# Tuning a minibinder against a NarL/FixJ-family response regulator

How do you grip a surface where greasy side chains sit right beside charged ones? A binder has to cover the former without burying the latter unpaired. That was the problem posed by a mostly helical site on a NarL/FixJ-family DNA-binding response regulator from Siphonobacter aquaeclarae. All structures and binding effects here were computed, not measured.

Target sequence: MVKLTPKRAVIFDDQRLFSESFCVALLRLGMFDDVSVVLSDGELAGRLRNEEKEEIYFFVSASIRKINVFHLVEETRRIFPAVTIIFCMNSENYGVISRVQRLEANAIISKRDSFGDLKKCLERIGEKALICSPSIEAVIHTAETEGVCYFTAREIEVLFLLYEGKNTEQIAGIMHLSRHTIATHKRNMMTKSNTRSMGELLAFARRYFDIT

Starting binder, 64 residues: GLREESARFIRRAFRALARGEDPRENLRRARAMRRRLRRNRGDPRIQFHIIVIEVLIADLEAAL

The two are predicted to dock like this:
């Protein structure tokens, strides 16, 4: 006996004009029984709790203000493992793409790609661990073939803590690493970015990794 | 850790509720878990767990 589980899309994006238009567009695909926009993680939790009864597609914007979307995606995967998570990006920042690749999202799409590209990506979910829309794939391919310098996950964590104003000793305590290891991460980032000071490194990172 | 323990409990409790199982023991456990989560609210990754456990508690209370 074949039962069709209801398919629902949940859009978490605070850019209202986009999310309202995207809601209409997703309904027009004909693959979702319901599409809704949520504006808070409380509303999100209420919509995700039915993951056992419904196929839930969670579209989350990389640019949501006041929420660490990487923590949200990580904990959503932990609590609701059956939810399909689609990470939506305004720009094709490789630093962000590489971070999302470690979060067990099901897809990364660029808002610069067409709606037809999105439809094809949704149809391909399950073929690989991570499905990427064409603009995202292009950035990954360039990074792989041209050896684009980028920071590791540990280096990015150090970088975020530096932006919070933490010193080396505080970072070492927070990350449970030695001060020497933190200093090594800082040196590696400066080498990779061809910068000669912490001020230069932070300026590079602000432009390159979209840290706000 | 607590995040893994919380996630596992939340999943099992929602599943039991969906099957129509008696909510009373899971409600007691959910309230206890909520207290543990709230004591750890300094960890920002715990915040979403607190939000989800509140939804679970509301659902369990409604099923009494």
């Amino acid at each position: 006996m074949v039962k069709l589980t209801p398919k629902r899309a949940v859009i978490f994006d605070d850019q209202r004009l986009f999310s309202e238009s995207f809601c209409v567009a997703l309904l027009r695909l004909g693959m979702f029984d319901d599409v809704s926009v949520v504006l808070s993680d409380g509303e999100l939790a209420g919509r995700l709790r039915n993951e056992e009864k419904e196929e839930i597609y969670f579209f989350v914007s990389a640019s949501i203000r006041k929420i660490n979307v990487f923590h949200l995606v990580e904990e959503t995967r932990r609590i609701f493992p059956a939810v399909t998570i689609i990470f939506c990006m305004n720009s094709e920042n490789y630093g962000v793409i590489s971070r999302v690749q470690r979060l067990e999202a099901n897809a990364i799409i660029s808002k610069r790609d067409s709606f037809g590209d999105l439809k094809k990506c949704l149809e391909r979910i399950g073929e690989k661990a991570l499905i990427c829309s064409p603009s995202i794939e292009a950035v990954i391919h360039t990074a792989e073939t041209e050896g684009v310098c980028y920071f590791t996950a540990r280096e990015i964590e150090v970088l975020f803590l530096l932006y919070e104003g933490k010193n080396t000793e505080q970072i070492a305590g927070i990350m449970h690493l030695s001060r020497h290891t933190i200093a090594t991460h800082k040196r590696n980032m400066m080498t990779k970015s061809n910068t000669r000071s912490m001020g230069e490194l932070l300026a590079f990172a602000r432009r390159y990794f979209d840290i706000t | 850790g607590l995040r893994e323990e919380s996630a596992r409990f939340i999943r099992r409790a929602f599943r039991a509720l969906a099957r129509g199982e008696d909510p009373r023991e899971n409600l007691r456990r959910a309230r206890a878990m909520r207290r543990r989560l709230r004591r750890n609210r300094g960890d920002p990754r715990i915040q979403f767990h607190i939000i989800v456990i509140e939804v679970l508690i509301a659902d369990l209370e409604a099923a009494l």

The binder met the target with its first and third helices. Each variant was made from, and compared with, the baseline, meaning the best design up to that point.

## 1. I10Y

Binder I10, on helix 1, rested against target I79. Introducing I10Y sharply decreased predicted affinity, and no reliable pose emerged. A long phenol ring may simply not fit where isoleucine did.

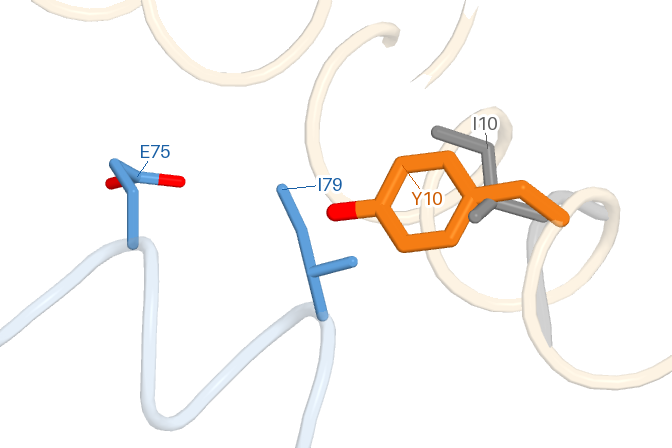
I10Y overlaid on the earlier pose near target E75 and I79, with the old side chain gray, the new one orange and target residues blue. Here and below, any dashes link polar atoms that lie close in one sampled model; the text follows the consensus of the predictions, so the two can differ.

## 2. A7W

Binder A7, a turn earlier, lay against target R78 and I79. Predicted affinity for the A7W variant went down steeply. The complex could not be modelled with confidence, but alanine often marks a close approach between helices, leaving little room for an indole.

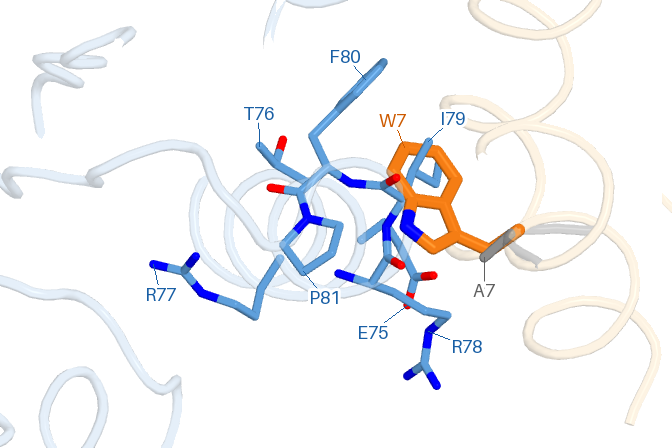
A7W overlaid on the earlier pose, beside target residues E75 through P81.

## 3. V52F

On helix 3, binder V52 touched target A45, I79 and F80. Upon V52F, the complex was predicted to form less readily. The ring kept those partners, but binder F48 lost target L44, A45 and T76 and picked up I67 and H71. The extra bulk probably displaced its neighbour.

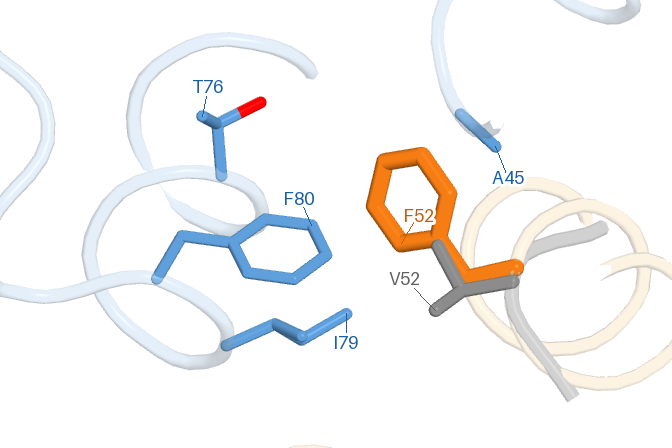
V52F with target A45, T76, I79 and F80.

## 4. F14M

Binder F14, on helix 1, leaned on target R49. With F14M in place, the binder was predicted to outbind the baseline. Methionine kept R49 and, in this model, also reached target F80. A flexible chain may settle there more easily than a rigid ring, though the contacts alone don't establish why. F14M was carried forward.

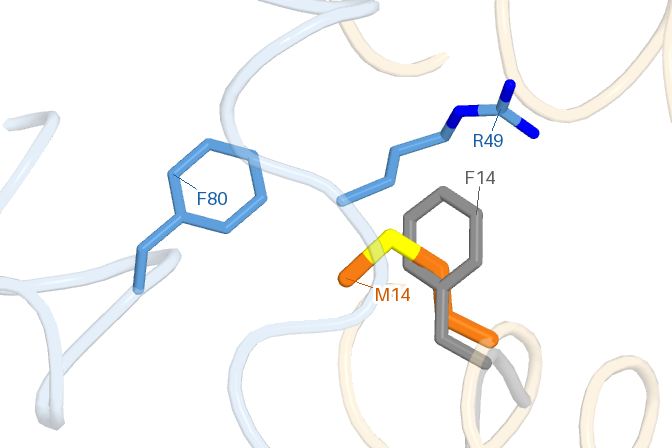
F14M with target R49 and F80.

## 5. R12E

The binder was altered by R12E, at a helix 1 position with no lasting target contact. Its predicted grip stayed about as it was. Glutamate found no partner either, which likely explains why even a charge reversal mattered little. The baseline kept R12.

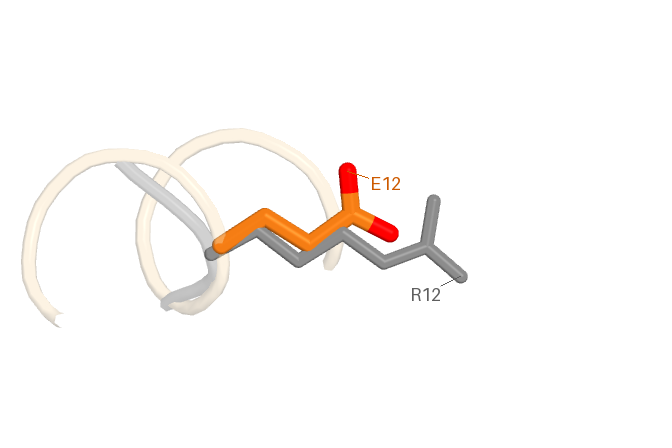
R12E, with no target residue near enough to draw.

## 6. R11A

Next door, binder R11 hydrogen-bonded to the backbone of target R78 and lay across I79 and P81. Introducing R11A greatly decreased predicted affinity. Alanine made no stable contact. Arginine offers both a long stem for packing and a tip that donates hydrogen bonds, and losing them together was the likely cost.

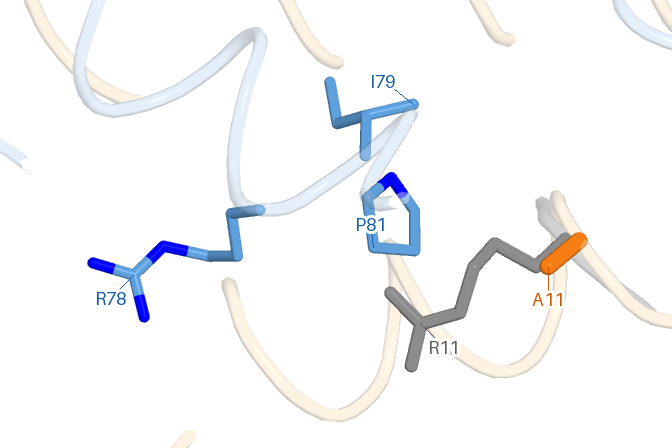
R11A with target R78, I79 and P81.

## 7. R3Q

Binder R3, early in helix 1, formed a salt bridge with target E75 while lying against the like-charged R78. Predicted affinity for the R3Q variant went down. Glutamine touched both residues but could not form the salt bridge, which apparently was worth more than any relief from repulsion.

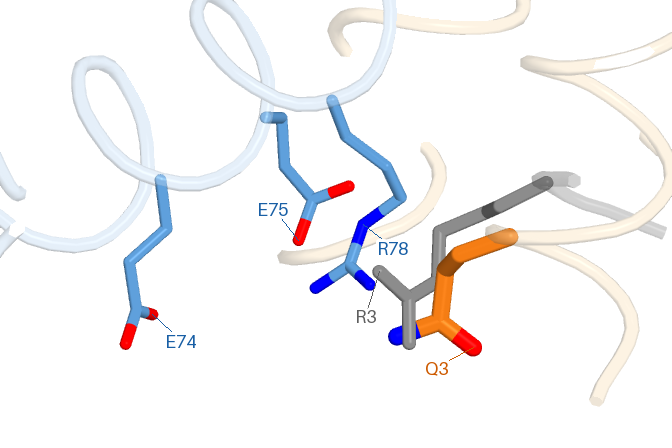
R3Q with target E74, E75 and R78.

## 8. V52I

In the current baseline, binder V52 contacted target I79 and F80. Upon V52I, the modelled complex formed far less readily. Isoleucine kept both contacts, but binder F48 lost its own with those same residues. As with V52F, a larger side chain seemed to crowd F48, this time through just one added carbon.

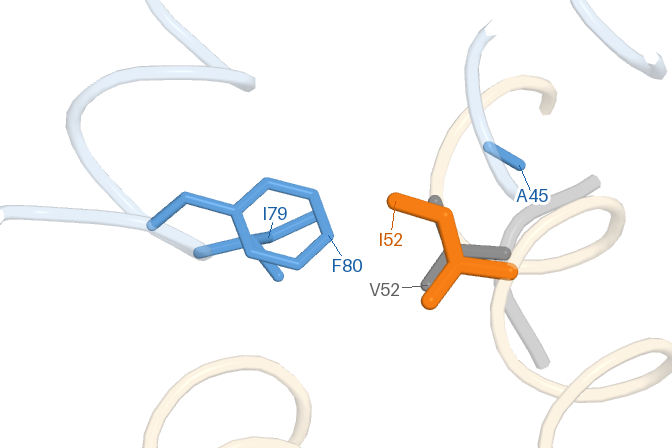
V52I with target A45, I79 and F80.

## 9. F48H

Binder F48, on helix 3, sat among target L44, L72, T76, I79 and F80, with D41 and E75 alongside. With F48H in place, the binder was predicted to fall far short of the baseline, and its placement became uncertain. Histidine is aromatic but smaller and more polar, probably a poor match for this largely hydrophobic hollow.

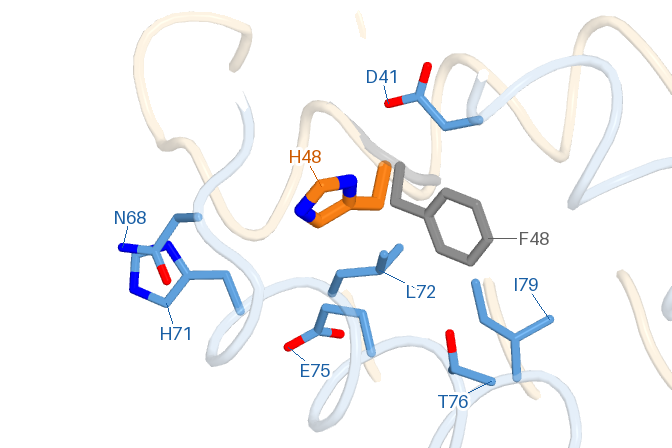
F48H overlaid on the earlier pose, with target residues including D41, L72, T76 and I79.

## 10. R11Y

The binder was altered by R11Y, replacing the arginine that engaged target I79, P81 and the R78 backbone. Its predicted grip was thereby loosened. Tyrosine retained only P81. That remaining contact may explain why the loss was milder than with alanine, but bulk did not make up for arginine's hydrogen bond and I79 packing.

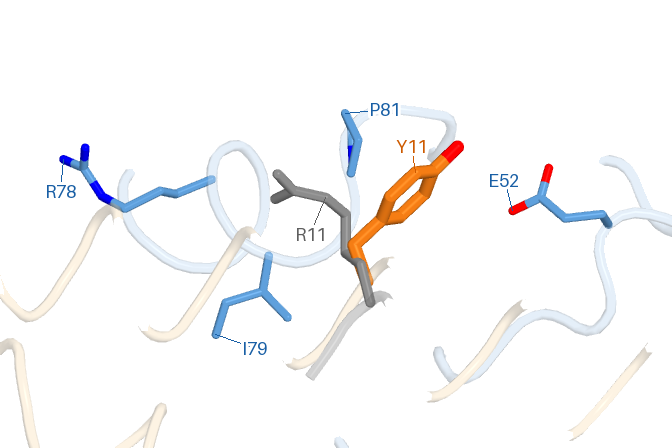
R11Y with target E52, R78, I79 and P81.

## 11. I51K

Binder I51, on helix 3, pressed against target D41. Introducing I51K increased predicted affinity. Lysine formed a salt bridge with D41 and touched target G42, while binder V52 regained contact with target A45. Giving the carboxylate a countercharge in place of plain hydrocarbon was the likely benefit. The baseline became F14M+I51K.

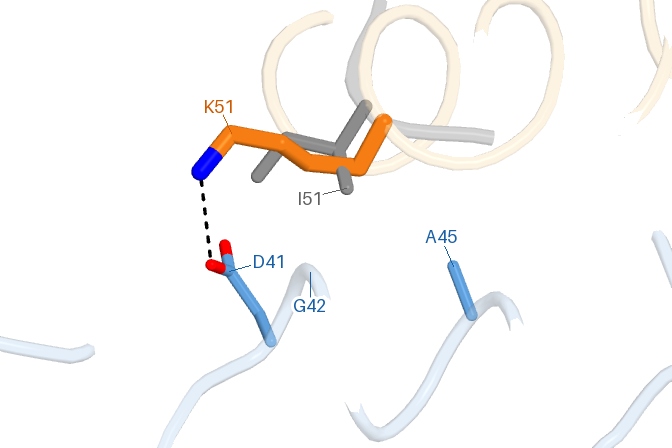
I51K with target D41, G42 and A45.

## 12. H49Q

Binder H49, on helix 3, hydrogen-bonded to target E75 and packed against both E75 and I79. Predicted affinity for the H49Q variant dropped sharply. Glutamine preserved the hydrogen bond but lost the packing, suggesting that the flat ring mattered in its own right.

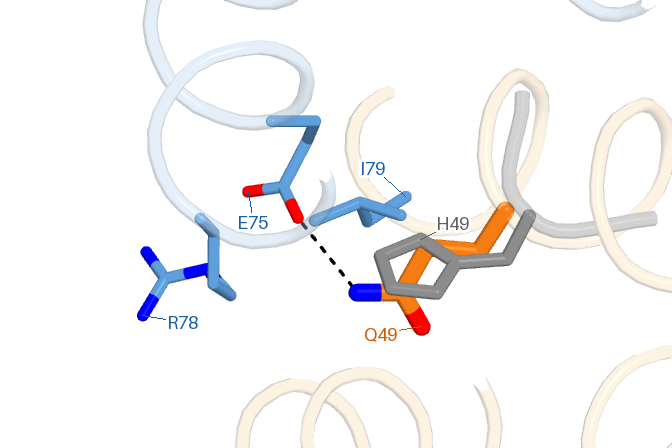
H49Q with target E75, R78 and I79.

## 13. M14W

In this baseline, binder M14 touched only target R49. Upon M14W, the complex was predicted to form about as readily. Tryptophan kept R49 and added target F80, while binder K51 lost its packing against target D41, so the changes may have cancelled. Since a large ring matched methionine, a simple size or flexibility argument cannot account for F14M. M14 stayed.

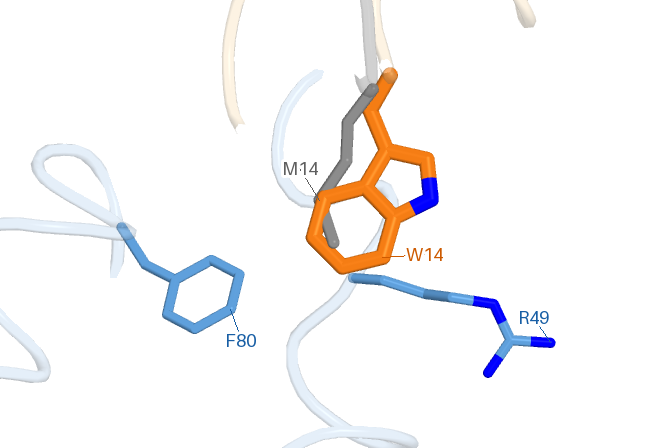
M14W with target R49 and F80.

## 14. F48Q

Binder F48 now contacted target A45 as well as D41, L44, L72, E75, T76, I79 and F80. With F48Q in place, the binder was predicted to underperform the baseline by a wide margin, with no trustworthy pose. As with histidine, the likely trouble was a polar group standing in for a broad nonpolar face.

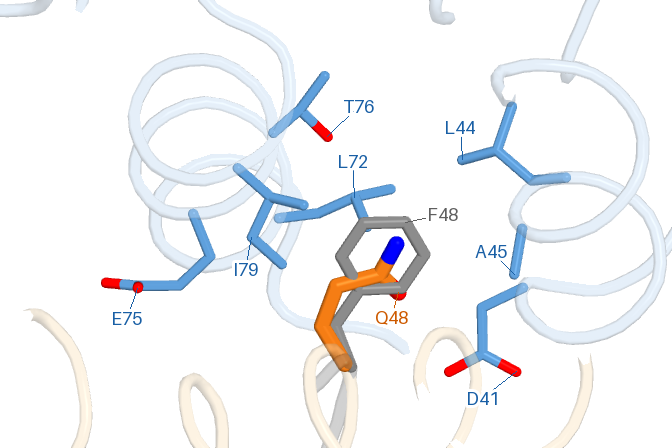
F48Q overlaid on the earlier pose, with target residues including L44, A45, L72, T76 and I79.

## 15. R3Y

The binder was altered by R3Y, replacing the arginine paired with target E75 and adjacent to R78. Its predicted grip was loosened. Tyrosine touched only R78. Binder R45 gained a salt bridge to target E74 but came near the like-charged R78, and binder P44 lost target H71. The missing E75 salt bridge, shared with R3Q, was the simplest explanation.

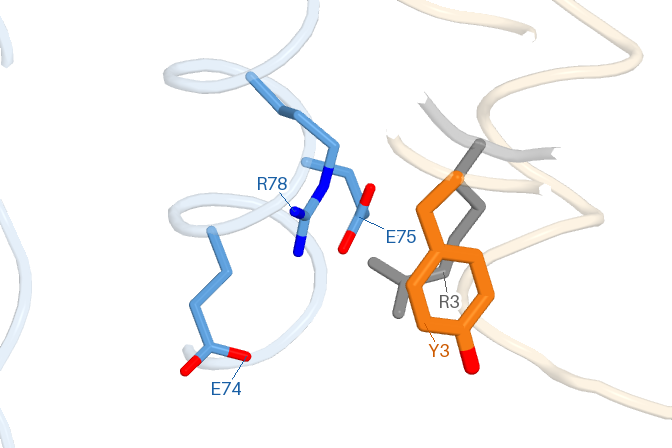
R3Y with target E74, E75 and R78.

## What the target wants from a binder

The best design was F14M+I51K, with a confidently modelled interface and far better predicted binding than the start.

Final binder: GLREESARFIRRAMRALARGEDPRENLRRARAMRRRLRRNRGDPRIQFHIKVIEVLIADLEAAL

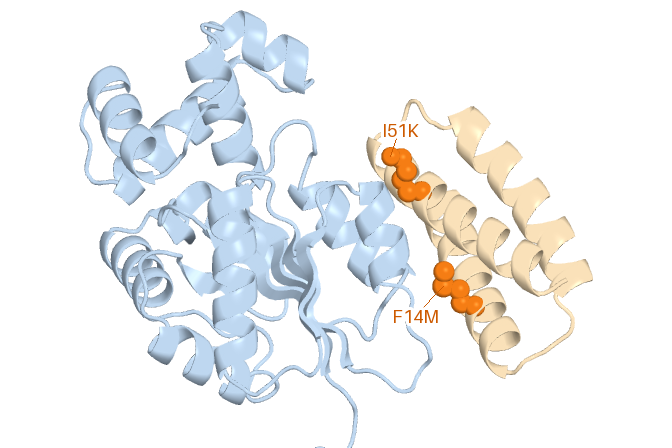
The final complex, with the target pale blue, the binder pale orange and the changed side chains as orange spheres.

The predictions favored a snug hydrophobic centre around target I79 and F80. On the binder, that meant phenylalanine at 48, valine at 52, alanine at 7 and isoleucine at 10. Histidine at 49 supplied packing along with its hydrogen bond to target E75.

Around that centre, they favored matched polar partners: binder R3 for target E75, K51 for target D41, and R11 for the target R78 backbone. Binder position 14, beside target R49, did about equally well with methionine or tryptophan. Salt bridges from binder E4, R15 and D59 to target R78, E52 and R49, respectively, were present but never tested.

The swaps to avoid, going by these predictions, were added bulk at binder positions 7, 10 and 52, polar replacements at 48, and anything that gave up the ring at 49 or the arginines at 3 and 11.